Interviewer: The starting design is an 87-residue minibinder, and its target is a ChsH2 C-terminal OB-fold domain-containing protein from Burkholderiales.

Target: MFEKPSSSPLAQPFVDGLSKRQLMFQRCEVCAKAQTLARYACQFCGTETLRWYESKGNGKVYSVTQVGRAPSESFKALVPYALAIVSLDEGFKLMGHTRNGVVIGDRVVAHYFEHDGQVLLRFEIASKPE

Starting design: QNDNDLEEASTAPFHKQEDGEYAMAVFFKDKDGNISLVAMFVEKNGKVEIEMMQAFEGVSEEEVEKAVKSVDREEVKKAIEEFKKQQ

A model of the two together, with the target as the first chain:
């Protein structure tokens, strides 16, 4: 990596978006399907017509797990923590942090928190207070 | 060559929504130890498929493709089956 630029600009709008507390995603201009993870071409129809949009951040919990063993040293202080896959209302799935106790089917909204100088995504329960 | 490859760092099993399917997230790290890619695998019709990928700063499309291809699909399938048994 150090001798040649090999970083992909494909993910840069997502990364920059997080630092601005924005959740960015791609939608194909041909098939209209939203998708996540930076791609050069649409994963569904193969055209090079992906554009970046800002999500409203609302979705439903698709899957959750609790992490008992940190994937890196910087995350060790967060253990145990919960991760969720969320189905965003725009039609794409994305992984982010969440609170312990969140379950499949919960309505959530994107929130952001800082850890080790980086802004991370956390989905919070969006149900109305009663 | 291998100095630029992402390395598998950890995995996490997931319960899928209402349909009862199970999935496995595979985390990859770069040479500096930073998590740079997450790939979610699901078993459908006896095959392991990618349901979601999430790349972070510094990851090229070529690195993603190599990392995903490096995942032993049979090991993922076995891990999902073991997780199912624990539920």
């Amino acid at each position: 990596m150090f001798e040649k630029p090999s970083s992909s600009p494909l993910a840069q709008p997502f990364v920059d978006g997080l630092s601005k507390r924005q959740l960015m995603f791609q939608r194909c201009e041909v098939c209209a399907k939203a998708q996540t993870l930076a791609r050069y071409a649409c994963q569904f129809c193969g055209t090079e017509t992906l554009r970046w949009y800002e999500s409203k951040g609302n979705g439903k919990v698709y899957s959750v797990t609790q992490v008992g063993r940190a994937p890196s040293e910087s995350f060790k202080a967060l253990v145990p923590y919960a991760l969720a896959i969320v189905s965003l209302d725009e039609g794409f799935k994305l992984m982010g942090h969440t609170r312990n106790g969140v379950v499949i089917g919960d309505r959530v909204v994107a929130h952001y928190f800082e850890h080790d100088g980086q802004v991370l995504l956390r989905f919070e329960i969006a149900s109305k207070p009663e | 060559q291998n100095d630029n490859d992402l390395e598998e760092a950890s995995t996490a099993p997931f319960h899928k929504q209402e349909d009862g399917e199970y999935a496995m997230a595979v985390f990859f790290k770069d040479k500096d130890g930073n998590i740079s890619l997450v790939a979610m695998f699901v078993e459908k019709n006896g095959k392991v498929e990618i349901e979601m990928m999430q790349a972070f700063e510094g990851v090229s499309e070529e690195e993603v493709e190599k990392a995903v291809k490096s995942v032993d699909r049979e090991e993922v399938k076995k891990a999902i089956e073991e997780f199912k048994k624990q539920q």

How does the binder sit?

Designer: The prediction cannot place it with confidence. All structures and changes in binding here are computed, and none is confirmed by measurement.

Interviewer: What does Asn34 to Lys do, in a binder loop?

Designer: The modelled interface improves, and this mutant becomes the incumbent. The binder now has a defined position, with Lys34 grazing the target's Gln118. So faint a contact hardly explains the gain.

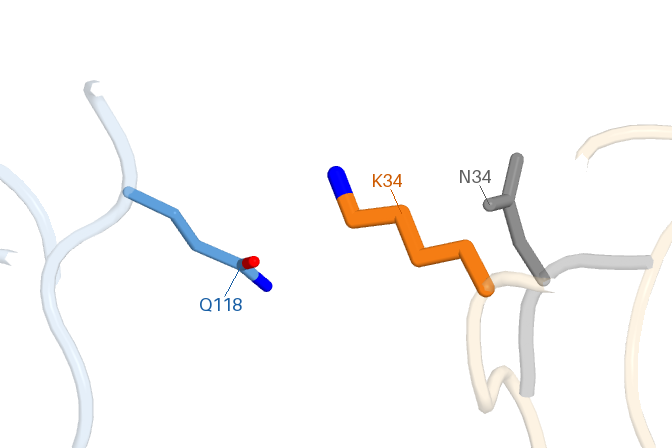
Asn34 to Lys near Gln118, with the old side chain gray, the new one orange and target residues blue. Only one of the repeated predictions is pictured each time, with dashes for its possible hydrogen bonds; the description keeps to bonds found in a majority of the models.

Interviewer: And Asn2 to Phe, near the binder's N-terminus?

Designer: The modelled interface is essentially unchanged, so Asn2 stays. Neither side chain makes lasting contact with the target.

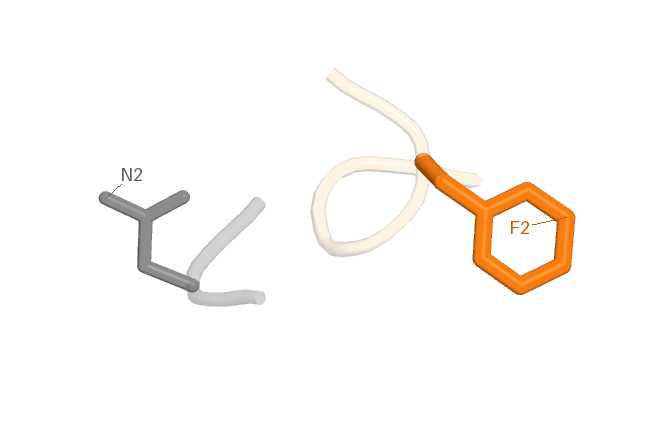
Asn2 to Phe, with the old binder laid onto the new pose and no target residue close enough to draw.

Interviewer: What about Ala25 to Trp, in the binder's second strand?

Designer: The modelled interface deteriorates sharply. Alanine just brushes the target's Met95, and with tryptophan no reliable pose emerges. The large, rigid ring probably lacks room.

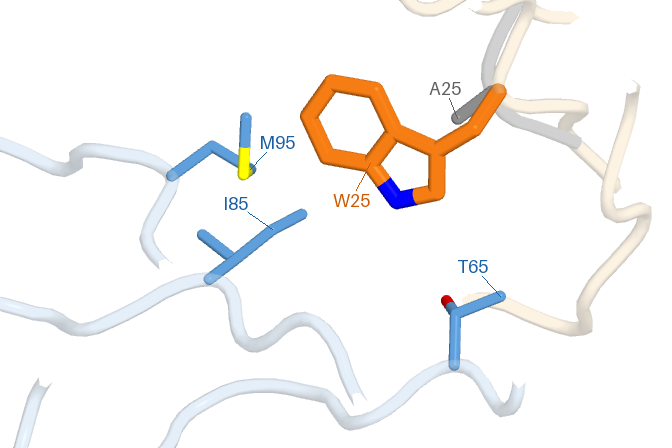
Ala25 to Trp beside the target's Thr65, Ile85 and Met95.

Interviewer: Suppose loop residue Gln17 goes to Asn.

Designer: That improves the modelled interface and is carried forward. Glutamine only skims the target's Tyr62, whereas asparagine packs against it and hydrogen-bonds to it, perhaps because the shorter chain places the amide better. The binder's Glu18 and Asp19 also gain hydrogen bonds to Tyr62, though its Phe56 and Glu57 lose packing on the target's Phe14 and Val15.

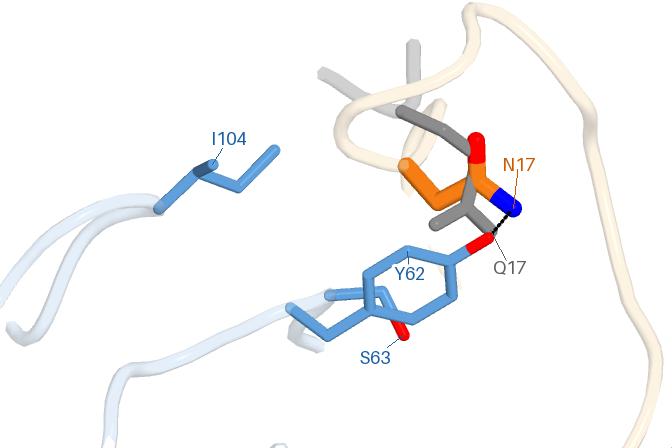
Gln17 to Asn with the target's Tyr62, Ser63 and Ile104.

Interviewer: How about Asn17 back to Gln, with Leu37 to Arg and Val38 to Arg in the third strand?

Designer: The modelled interface deteriorates badly, and the swaps are dropped. The binder's placement becomes uncertain, taking with it Asn17's bond to the target's Tyr62 and Val38's packing on its Met95. Gln17 allows a pose in an earlier mutant, so the charged arginines are suspects, but neither is tried alone.

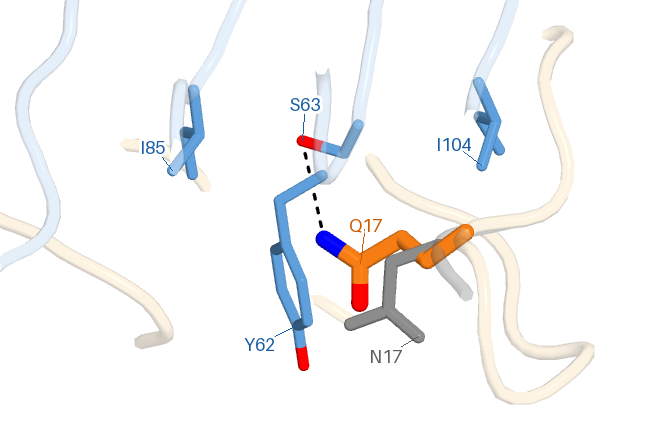
Asn17 to Gln with the target's Tyr62, Ser63, Ile85 and Ile104.

Interviewer: And Asn17 to Glu with Val59 to Thr, both in loops?

Designer: The modelled interface deteriorates steeply, so the incumbent stands. Asn17 bonds to the target's Tyr62 and Val59 pairs backbones with its Leu10, but the mutant has no dependable pose. Either the added charge or the more polar threonine could be responsible.

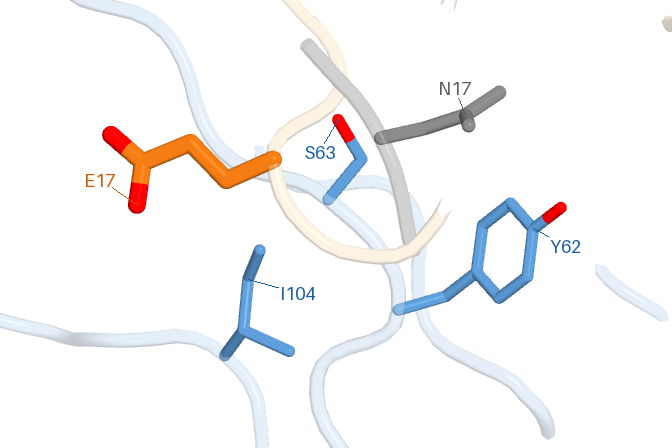
Asn17 to Glu with the target's Tyr62, Ser63 and Ile104.

Interviewer: What happens with Ala25 to Leu?

Designer: The modelled interface holds about level, and alanine stays. Leucine lightly touches the target's Thr65 and Ile85 as well as Met95. The binder's Phe56 gains packing on Met95, while its Phe14 loses Leu83, Ala84 and Met95, so the extra bulk seems merely to trade contacts.

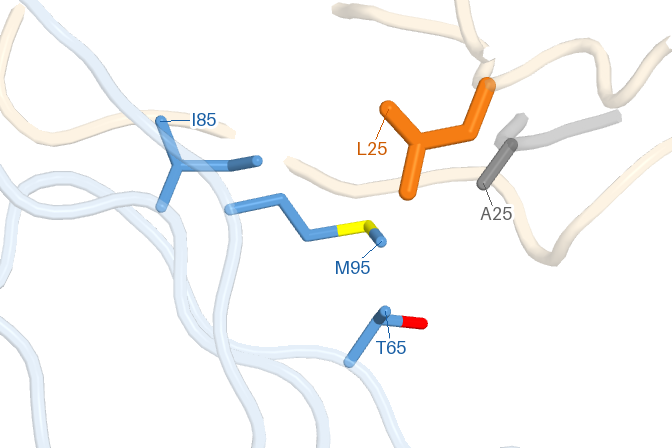
Ala25 to Leu beside the target's Thr65, Ile85 and Met95.

Interviewer: And Ala25 to Trp, now with Asn17 present?

Designer: Again the modelled interface deteriorates severely, and the swap is discarded. Alanine's light touch on the target's Met95 gives way to an unsettled pose. The site apparently accommodates leucine but not tryptophan.

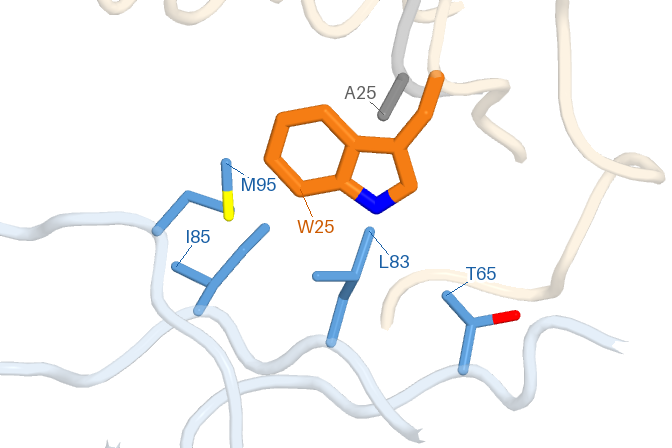
Ala25 to Trp with the target's Thr65, Leu83, Ile85 and Met95.

Interviewer: What of Met52 to Phe and Ala55 to Pro, in the fourth strand?

Designer: Together they improve the modelled interface, making a new incumbent. Met52 rests on the target's Ile85 and Leu94, while Phe52 covers Thr36, Leu94 and Met95. Pro55 packs on the target's Ala11, Phe14 and Val15, where alanine makes only glancing contact. The binder's His15 gains a hydrogen bond to Ser63, and its Met53 loses packing on the target's Leu37. Both rings plausibly suit these largely nonpolar surfaces, but the credit cannot be divided.

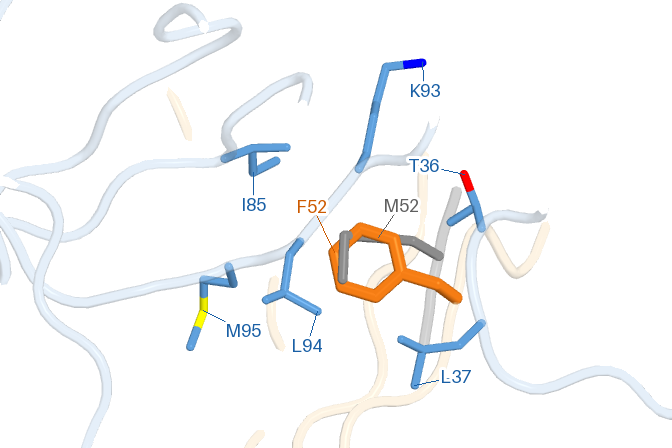
Met52 to Phe with the target's Thr36, Leu37, Ile85, Lys93, Leu94 and Met95.

Interviewer: How do Val38 to Ile and Met40 to Leu fare, in the third strand?

Designer: The modelled interface deteriorates, and neither is kept. Both positions still pack on the target's Met95, and position 40 on Ile85, while the binder's Ala25 replaces its Phe27 against Met95. Such similar contacts leave the decline unexplained.

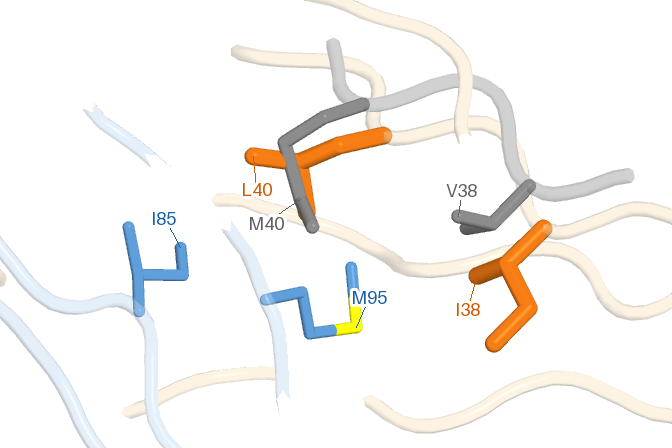
Met40 to Leu and Val38 to Ile against the target's Ile85 and Met95.

Interviewer: And the binder's Phe14 to Met, with Gln54 to Met?

Designer: The modelled interface deteriorates heavily, so both revert. The loop residue Phe14 lies across the target's Ser63 to Thr65, Leu83 to Ile85, and Met95, while Gln54 hydrogen-bonds to Met95's backbone. The mutant cannot be placed reliably. Methionine offers neither a flat ring nor an amide, and either loss might matter.

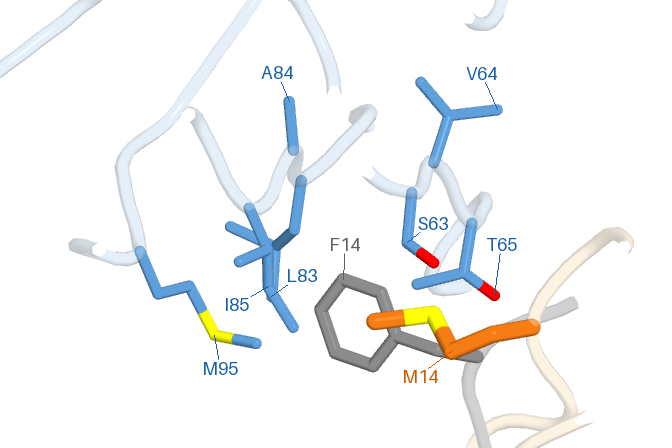
Phe14 to Met among the target's Ser63, Val64, Thr65, Leu83, Ala84, Ile85 and Met95.

Interviewer: What about Glu21 to Asn, Ile35 to Met and Val38 to His?

Designer: The modelled interface improves, and all three join the incumbent. Position 21 gives up a faint touch on the target's Tyr62. In a loop, Ile35 only grazes Gln118, but Met35 packs on the target's Pro71, Ser72 and Phe75. His38 keeps valine's contact with Met95. The binder's Ala9, Phe27 and Phe56 gain Pro71, Val67 and Gln118 respectively, while Phe27, Gln54 and Pro55 each shed some packing. Flexible methionine reaching a nonpolar patch may help, though no swap is isolated.

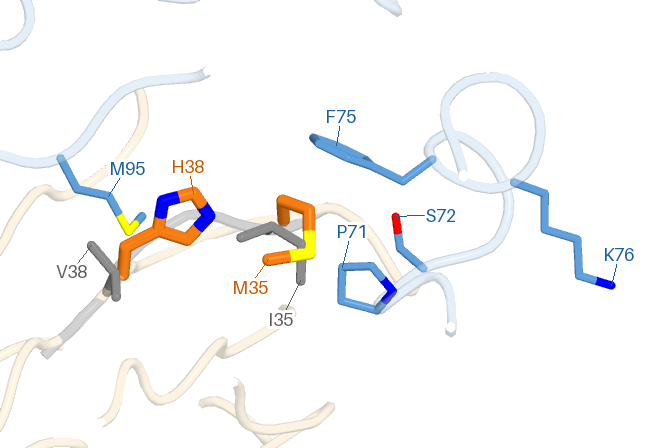
Ile35 to Met and Val38 to His with the target's Pro71, Ser72, Phe75, Lys76 and Met95.

Interviewer: And loop residue Glu57 to Ser?

Designer: The modelled interface deteriorates, so glutamate stays. Glu57 sits near the like charge of the target's Asp16, but also packs on Val15, which serine scarcely reaches. That packing may outweigh the repulsion.

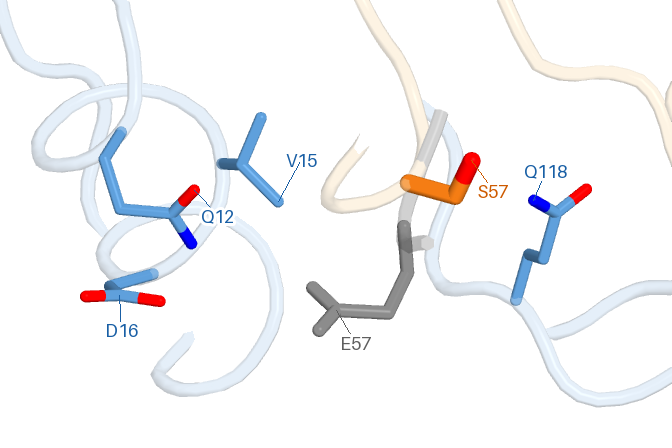
Glu57 to Ser near the target's Gln12, Val15, Asp16 and Gln118.

Interviewer: Take Phe27 to Met, Glu51 to Ser and Phe52 to Glu, all in strands.

Designer: The modelled interface deteriorates greatly, and the incumbent remains. Met27 keeps the target's Val67 and Pro71 but loses Leu83, and position 51 is marginal either way. Glu52 forfeits phenylalanine's packing on Thr36, Leu37, Leu94 and Met95. A carboxylate probably suits that greasy patch poorly, though the other swaps may contribute.

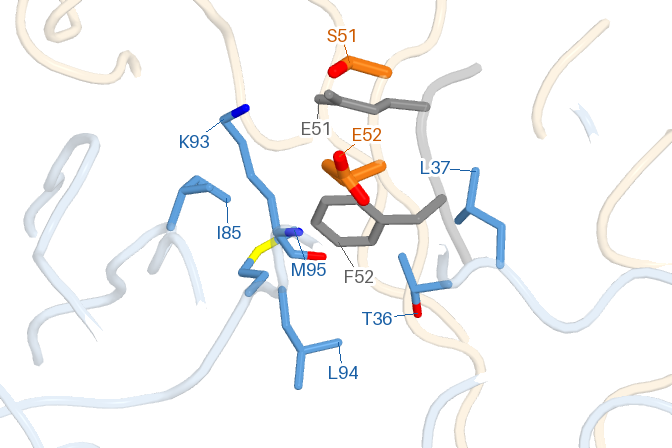
Phe52 to Glu and Glu51 to Ser with the target's Thr36, Leu37, Ile85, Lys93, Leu94 and Met95.

Interviewer: What does Gly58 to Pro do in its loop?

Designer: The modelled interface deteriorates dramatically, and glycine is retained. Proline adds packing on the target's Pro9, Gln12 and Val15, where glycine has none, and the binder's Glu51 gains a salt bridge to Lys93. Yet its Phe27, Phe56 and Glu57 lose Val67, Gln118 and Val15 respectively. A stiffened loop may pull them out of position.

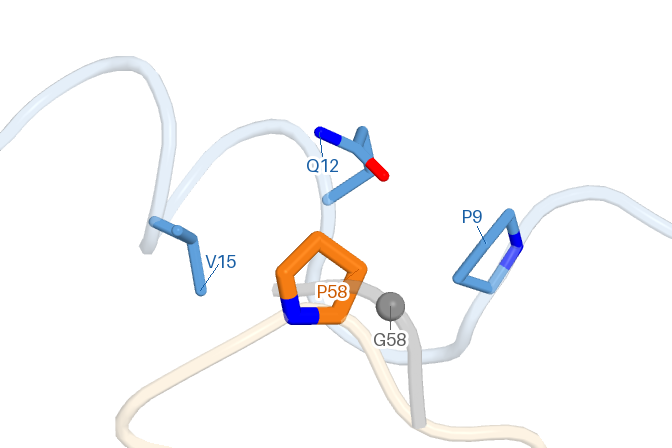
Gly58 to Pro near the target's Pro9, Gln12 and Val15, with the old binder laid onto the new pose.

Interviewer: And Phe27 to Tyr?

Designer: The modelled interface deteriorates by a wide margin, so Phe27 stays. Phenylalanine packs on the target's Val67, Pro71 and Leu83, whereas tyrosine lies on Met95. The binder's Ala9 and Phe56 lose packing too, despite gains for Glu51, Phe52 and Gln54. The hydroxyl likely fits poorly in that nonpolar site.

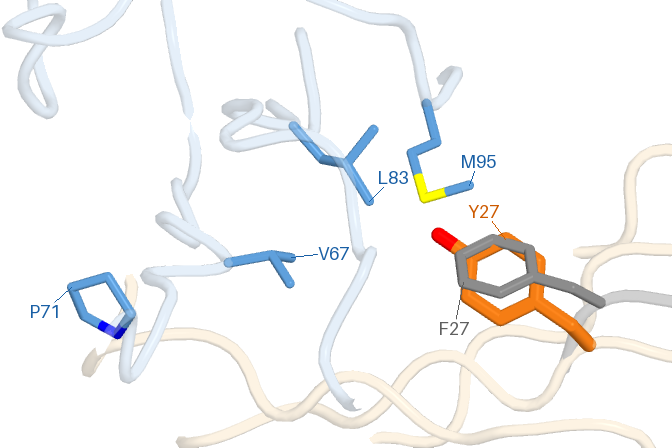
Phe27 to Tyr with the target's Val67, Pro71, Leu83 and Met95.

Interviewer: Which design comes out best?

Designer: The incumbent carrying Asn17, Asn21, Lys34, Met35, His38, Phe52 and Pro55. Its modelled interface is confidently placed and improves greatly on the start.

Final design: QNDNDLEEASTAPFHKNEDGNYAMAVFFKDKDGKMSLHAMFVEKNGKVEIEFMQPFEGVSEEEVEKAVKSVDREEVKKAIEEFKKQQ

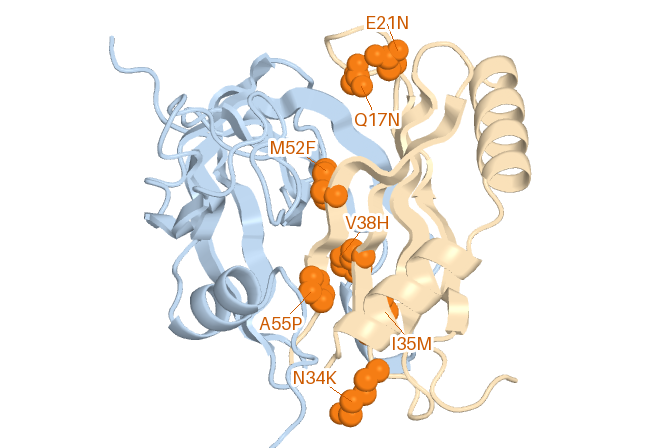
The final complex, with the target pale blue, the binder pale orange and side chains that differ from the start as orange spheres.

Interviewer: What does this target want from a binder?

Designer: The predictions favor mostly nonpolar cover for its strands. The binder's Phe14, His38, Met40 and Phe52 gather around the target's Met95, and Gln54's amide bonds to that residue's backbone. Phe27 and Met35 flank the target's Pro71, while Pro55 and Glu57 rest on its Val15.

They also favor hydrogen bonds along the target's Tyr62 to Thr65, from binder residues 13 to 19. Position 17 suits a short amide, and Glu18 adds a salt bridge to the target's Lys60.

In the binder, they disfavor tryptophan at 25, tyrosine at 27, serine at 57 and proline at 58. Charges at 38 or 52 and losing the ring at 14 also look risky, though that evidence comes only from combined swaps.